Mutational analysis of a minibinder against a response regulator

The target is a response regulator from Gammaproteobacteria.

Target sequence: MAITDENIDVLLVDDSAIDAELTLHGLRSGDQARRVLWLQDGDVALDYLFRRGRYAGRSDAGPRMVLLDLKMPRVDGIDVLRAIKGDPATSMIPVVIMTSSQEEFDIAKSYDLGANSYIVKPVHLHELMGIAQKTGLYWLSTNRPRIG

Starting minibinder sequence: MEDFIEKIIDSVFYIAYQILYILEKLKKKKKITKKILEIIADIIEKIFDVLLKVLKKIIKLSGESNSKDIEKRLKKRAKRFKKSLKKLVKD

Structure prediction before any mutation:
């Protein structure tokens, strides 16, 4: 089992490679160095967060934020959200829901389960910065020292 | 210079994924047939291969000391893009 020393700023959970790549571009478009881990499956994301399976040896602090797509095959994003917010080890991690529309039912249910905010895909950096400011995620805008 | 070349590469991939995003939306709304999507995907792949050759030449001509690392990352990203394109056609 590989053990990683790197802390992850953002855990991106989205089964769509196309949507994820656009989101990753948005997160990297500033002059900020952000460590983003993209996972395509809800099950794999839960294994990562709860240090199970291939991540059983994980020793890092985990992500500072989760970007979570609600509409995923096999594992519903609502179930992932419920698992995160239902465990004291992970419940304090801010979760931002990614959605393709402003469907009131899914958004309202997400807030009932403890989601911190939502964003409509495709994710743009300025929208995420606005959410970060409102939810106390100021580290998203913090510049890293240059190397070299 | 390194930041400039990587920003060019990032822009190329951003545009490429934007095109795939549009095609995915057309497919989901059933406004494009699978046969037409296959033809478009073949054209995209051919254009993308030409762009990769141009990007590799730009990296080599730049004289960057880390050009091997940049090319390795470019090849990895290109493989991921082609996988996404192939999946779009099959699904």
């Amino acid at each position: 089992m590989a053990i990683t020393d790197e802390n992850i700023d953002v855990l991106l959970v989205d089964d769509s490679a196309i949507d994820a790549e656009l989101t990753l571009h948005g997160l990297r478009s500033g002059d900020q160095a952000r460590r983003v881990l993209w996972l395509q499956d809800g099950d794999v994301a839960l294994d990562y967060l709860f240090r199970r399976g291939r991540y059983a040896g994980r020793s890092d602090a985990g992500p500072r934020m989760v970007l979570l797509d609600l509409k995923m095959p096999r594992v519903d994003g609502i179930d992932v959200l419920r698992a995160i917010k239902g465990d004291p080890a992970t419940s304090m991690i801010p979760v931002v829901i990614m959605t393709s529309s402003q469907e009131e039912f899914d958004i309202a249910k997400s807030y009932d389960l403890g989601a911190n905010s939502y964003i409509v895909k495709p994710v743009h950096l300025h929208e995420l910065m606005g959410i970060a400011q409102k939810t106390g995620l100021y580290w998203l805008s913090t510049n890293r020292p240059r190397i070299g | 210079m390194e930041d400039f070349i990587e920003k060019i590469i990032d822009s190329v991939f951003y545009i490429a994924y934007q095109i795939l995003y549009i095609l995915e939306k057309l497919k989901k709304k059933k406004k494009i047939t699978k046969k037409i999507l296959e033809i478009i995907a073949d054209i995209i792949e051919k254009i993308f291969d030409v762009l990769l050759k141009v990007l590799k030449k730009i990296i080599k001509l730049s004289g960057e000391s880390n050009s091997k690392d940049i090319e390795k990352r470019l090849k990895k990203r290109a493989k991921r893009f082609k996988k996404s394109l192939k999946k779009l056609v099959k699904d």

All structures and binding effects described here are computed rather than measured.

(1) The first design carries Y17L in binder helix 1, replacing a tyrosine that rests against target I18, E21 and L22. The mutation is predicted to be strongly deleterious, and the starting design remains the current lead. No reliable binding mode emerges, possibly because leucine is too small to span the surface that the aromatic ring covers.

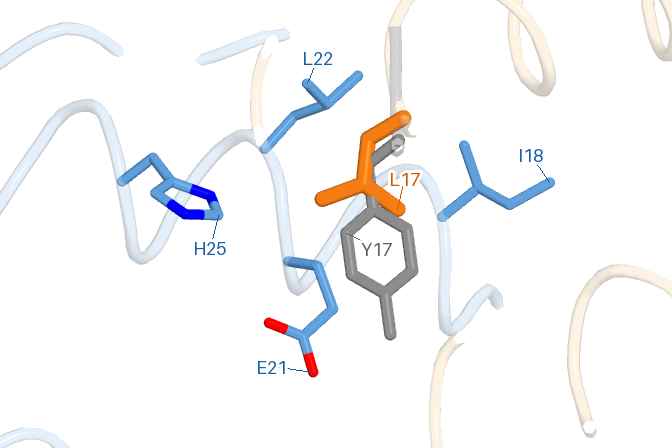
Y17L beside target I18, E21, L22 and H25, with the old side chain gray, the new one orange and target residues blue. These views use one predicted model apiece and draw its polar contacts as dashes; the description keeps to bonds found in a majority of the models.

(2) D10H/Y14V/Y21W alters helix 1, where D10 grazes target H25, Y14 lies against target L22 and H25, and Y21 meets target I18 and L22. The modelled interaction gets much weaker, and the design is dropped. The binder cannot be placed with confidence. Valine may leave a gap or tryptophan may crowd the interface, but the three effects cannot be separated.

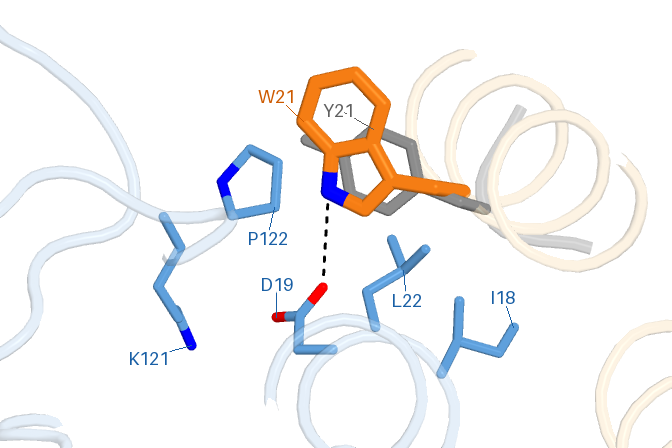
Y21W with target I18, D19, L22, K121 and P122.

(3) D3R/Q18L/E24K changes a loop aspartate with no stable target contact and two helix 1 residues: Q18, which touches target L22, and E24, which sits near the similarly charged target D19. The combination is expected to enhance affinity and becomes the current lead. K24 forms a salt bridge with target D19 and a hydrogen bond to target S16, while L18 only brushes target L22 and R3 has no steady partner. Turning repulsion into attraction is a plausible explanation, although E24K is not tested alone.

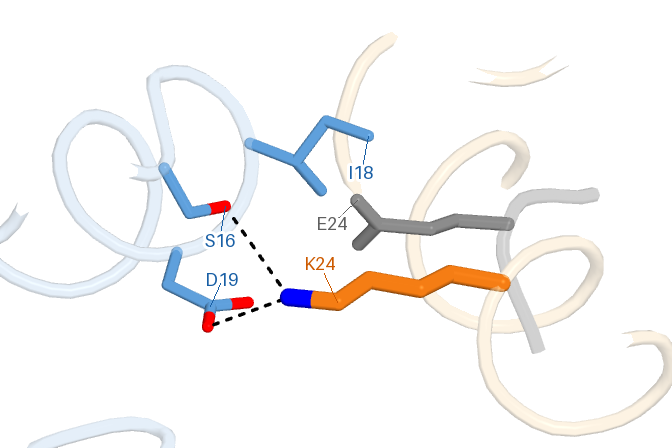
E24K with target S16, I18 and D19.

(4) S84R lengthens a helix 3 residue that scarcely reaches target A17 and I18. It is predicted to be beneficial and is carried forward. The arginine lies against target A17 and pairs with target E21, suggesting that both reach and positive charge help. Binder R80 loses its contacts with target E21 and W38, while binder Y21 shifts from target I18 to D19 and gains a hydrogen bond to the target K121 backbone.

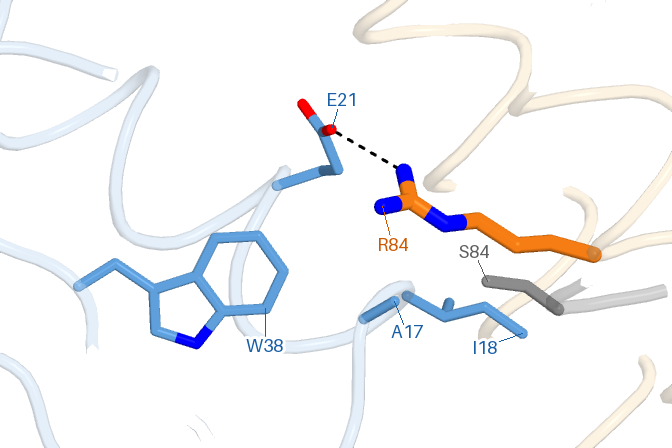
S84R with target A17, I18, E21 and W38.

(5) D10G/Y17F/L20F returns to helix 1, where D10 lightly touches target H25, Y17 covers target I18, E21 and L22, and L20 contacts target I18. A large loss of affinity is expected, so the current lead stands. No dependable complex is obtained. Glycine could loosen the helix, the tyrosine hydroxyl could matter, or F20 could be too bulky.

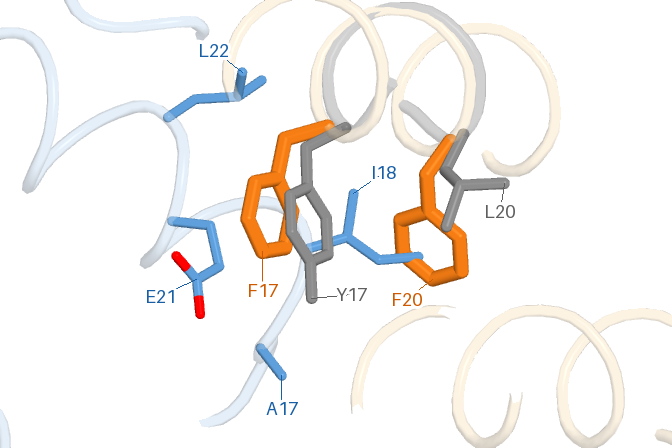
Y17F and L20F, overlaid on the earlier design's pose, with target A17, I18, E21 and L22.

(6) F13L replaces a helix 1 phenylalanine that makes no persistent contact with the target. The mutation is predicted to be highly deleterious and is not adopted. Leucine also lacks a steady partner. Binder Y21 loses its hydrogen bond to the target K121 backbone, and binder R80 regains its salt bridge with target E21, but these shifts do not clearly explain so large an effect.

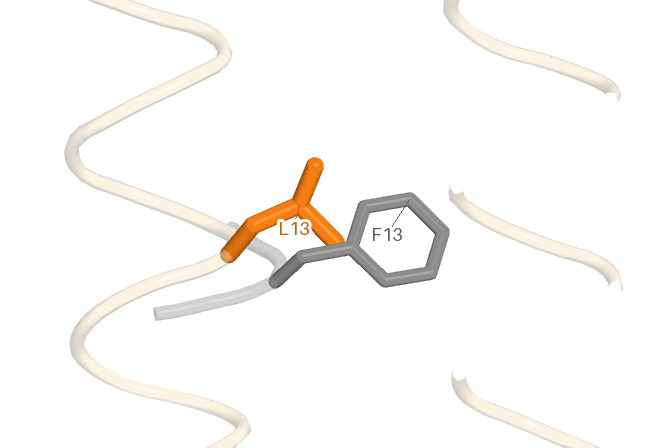
F13L, with no target residue near enough to be drawn.

(7) Y14M/L18M/R84H affects helices 1 and 3. Beforehand, Y14 contacts target L22 and H25, L18 contacts target L22, and R84 touches target A17 while pairing with target E21. The modelled interaction weakens sharply, and the design is set aside. M14 keeps only target H25, M18 retains target L22, and H84 keeps target A17, with the salt bridge passing to binder R80. Reduced aromatic packing and the loss of a full charge at position 84 may both contribute.

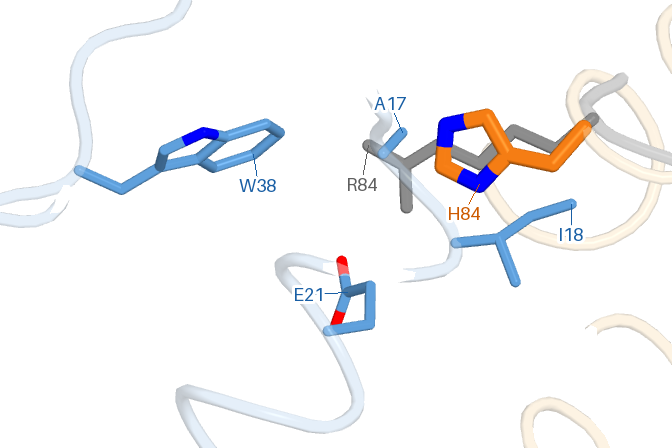
R84H with target A17, I18, E21 and W38.

(8) K53P puts proline into helix 2, in place of a lysine with no regular target contact. The change is predicted to be neutral and is not retained. Proline makes no steady contact either. It usually disrupts helices, so its tolerance here may simply reflect a position outside the interface.

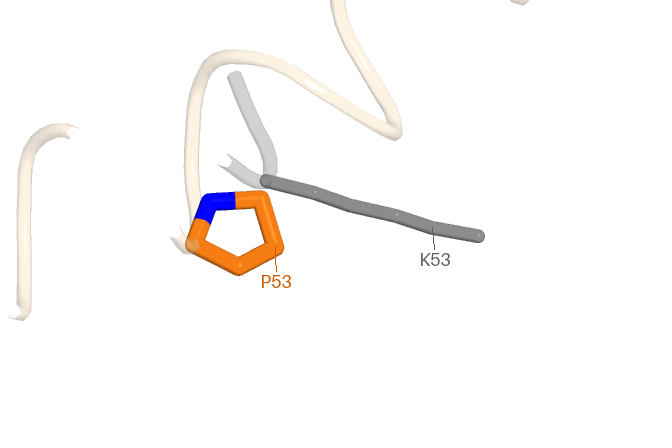
K53P, with no target residue close enough to show.

(9) F13L/R77Y/R80K changes one residue in helix 1 and two in helix 3, none of which consistently touches the target in the current lead. The modelled interaction gets stronger, and this design takes over as the current lead. L13 and Y77 both settle against target H25, and K80 skims target E21. Binder D10 gains a hydrogen bond to the same histidine, while binder K7 contacts target G30 and pairs with target D31. Surrounding the histidine may underlie the gain. Since F13L alone is predicted to be deleterious, its effect appears to depend on the accompanying mutations.

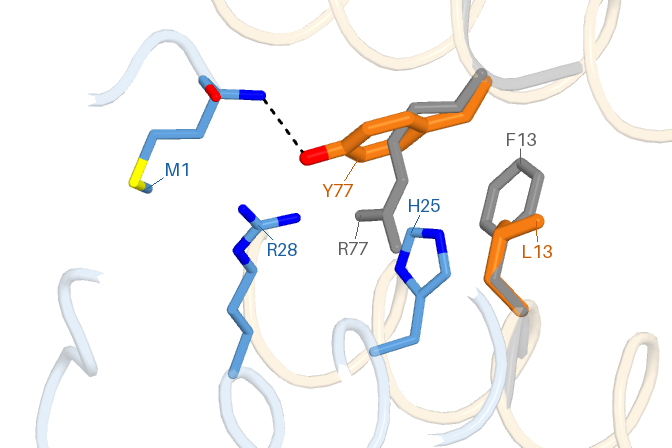
R77Y and F13L, with the old binder overlaid on the new pose, beside target M1, H25 and R28.

(10) D10Y/E45S/V50I combines two helix 2 mutations, at sites without stable target contacts, with replacement of D10, which hydrogen-bonds to target H25 and lies against target R28 and S29. The set is expected to reduce affinity greatly and is discarded. No convincing binding mode remains. D10Y is the natural suspect because it alone alters a contact residue, though this design does not isolate it.

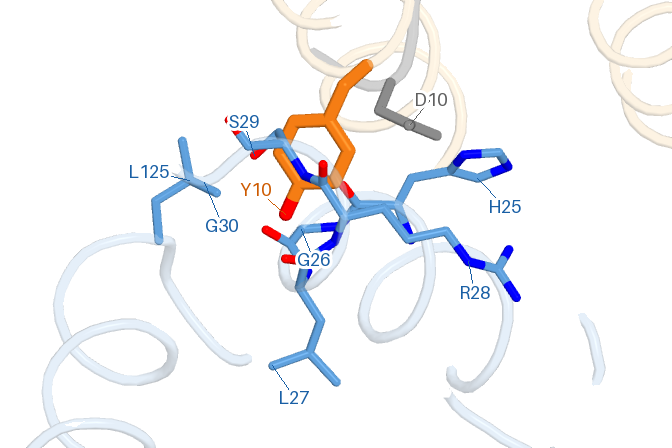
D10Y, overlaid on the earlier design's pose, with target H25, G26, L27, R28, S29, G30 and L125.

(11) K7Q removes the charge from a helix 1 residue that touches target G30 and forms a salt bridge with target D31. Predicted affinity is essentially unchanged, and the current lead keeps its lysine. Glutamine stays against target G30 and hydrogen-bonds to the backbone of target S29 and G30, which probably compensates for the lost ion pair.

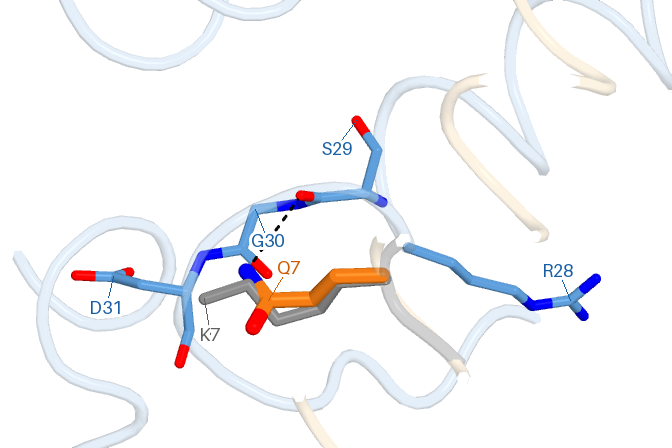
K7Q with target R28, S29, G30 and D31.

(12) D10Y alone replaces the helix 1 aspartate that engages target H25, R28 and S29. It is predicted to be severely deleterious and is rejected. The binder again has no well-defined placement, so this mutation could by itself account for design 10. A large ring probably fits poorly where a short, hydrogen-bonding carboxylate sits.

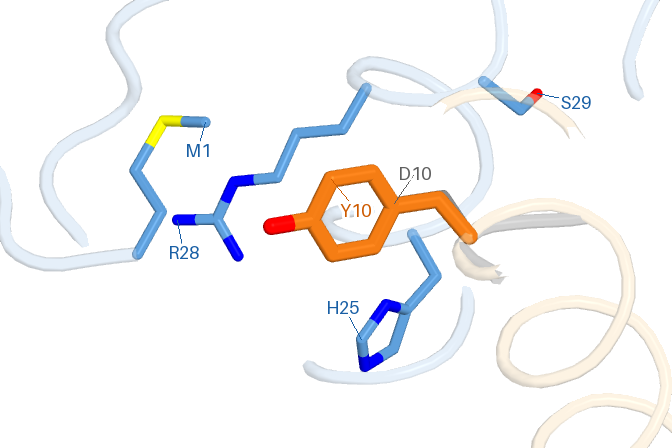
D10Y, superposed on the earlier design's pose, with target M1, H25, R28 and S29.

(13) K7Q/D10Y/I39F changes the lysine beside target G30 and D31, the aspartate beside target H25, R28 and S29, and a helix 2 isoleucine without a steady target partner. The modelled interaction becomes far weaker, leaving the current lead in place. No trustworthy complex is found, which suggests that the other two mutations cannot offset D10Y.

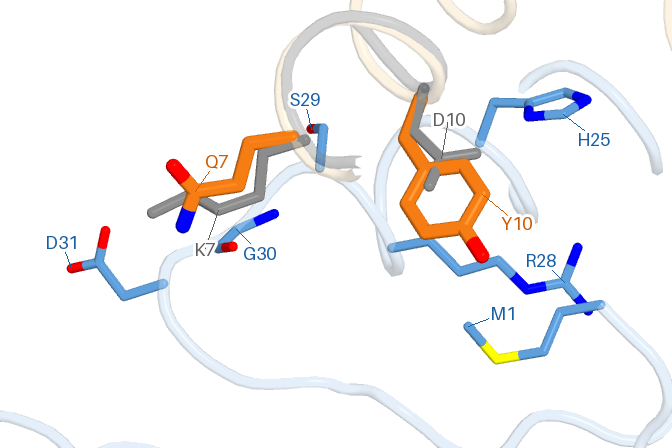
D10Y and K7Q, overlaid on the earlier design's pose, with target M1, H25, R28, S29, G30 and D31.

(14) R84Y replaces the helix 3 arginine that rests on target A17 and forms a salt bridge with target E21. Affinity is expected to fall steeply, and arginine stays. Tyrosine touches target A17, I18 and E21 and hydrogen-bonds to that glutamate, which now pairs with binder K80. Binder K7 loses contact with target G30. As in design 7, a salt bridge from position 80 seems a poor substitute for one from position 84.

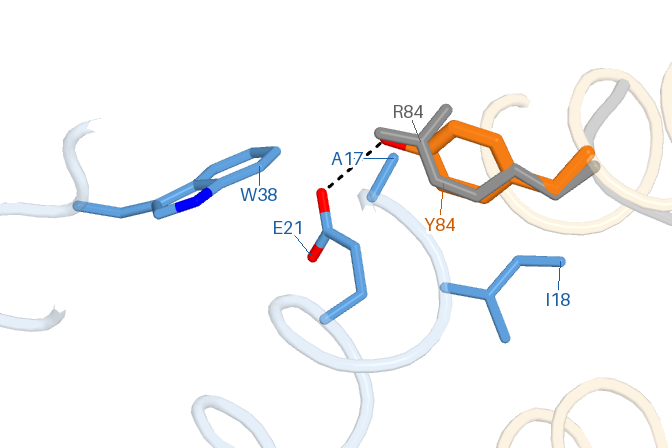
R84Y with target A17, I18, E21 and W38.

(15) Y14V acts on a helix 1 tyrosine that covers target L22, H25 and G26 and hydrogen-bonds to the target V123 backbone. The predicted effect is strongly deleterious, and the mutation is dropped. The binder's position becomes uncertain. Valine presumably cannot reach across this surface and has no hydroxyl to offer, which may also explain design 2.

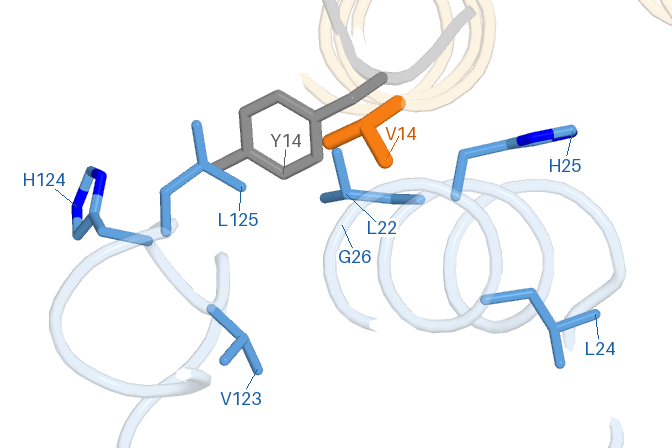
Y14V, overlaid on the earlier design's pose, with target L22, L24, H25, G26, V123, H124 and L125.

(16) R3Q changes the loop arginine, which in the current lead leans on target A33. The modelled interaction is about as strong as before, so R3 is kept. Glutamine only grazes target R34, and binder K7 loses its contact with target G30, suggesting that these peripheral contacts contribute little.

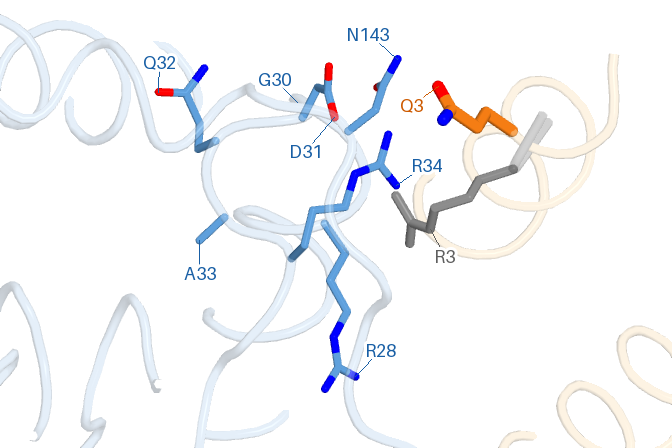
R3Q with target R28, G30, D31, Q32, A33, R34 and N143.

(17) R73Q replaces a helix 3 arginine that has no lasting target contact. It is predicted to be neutral and is not carried forward. Glutamine likewise finds no stable partner, and binder K7 again parts from target G30 at no evident cost.

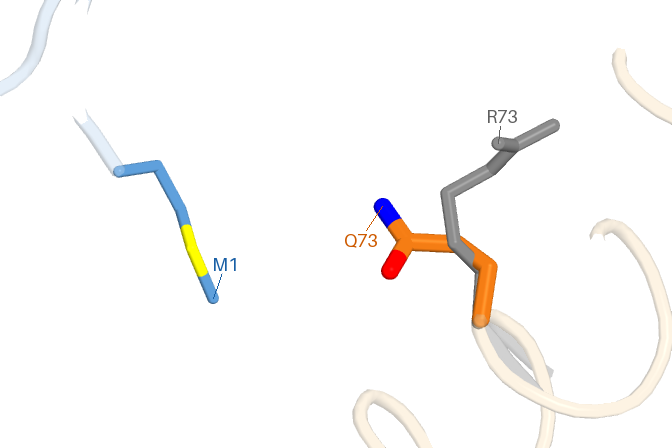
R73Q with target M1.

The best design overall is design 9, which differs from the start by D3R/F13L/Q18L/E24K/R77Y/R80K/S84R. Its interface is modelled with confidence, and its predicted interaction is much stronger than that of the starting design.

Final sequence: MERFIEKIIDSVLYIAYLILYILKKLKKKKKITKKILEIIADIIEKIFDVLLKVLKKIIKLSGESNSKDIEKRLKKYAKKFKKRLKKLVKD

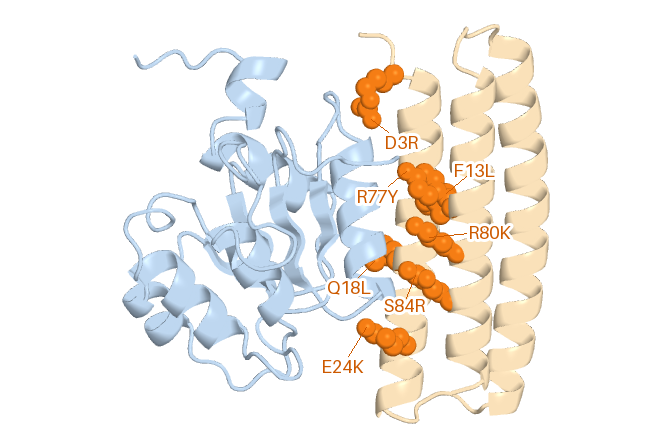
The final complex, with the target pale blue, the binder pale orange and side chains that differ from the start as orange spheres.

The predictions favor a binder whose first helix lays aromatic and aliphatic side chains over target I18, L22 and H25. Binder Y14 and Y17 have the most direct support, with L18, L20 and Y21 extending the patch. Around it, they favor a short hydrogen-bonding aspartate at binder position 10, facing target H25, and an arginine at position 84, facing target E21. Binder K24 opposite target D19, and binder L13 and Y77 around target H25, are favored as parts of combinations. Binder positions 3, 7, 53 and 73 tolerate the substitutions tried. The changes to avoid are small aliphatic residues at binder positions 14 and 17, a bulky ring at 10, loss of the positive charge at 84, and F13L on its own.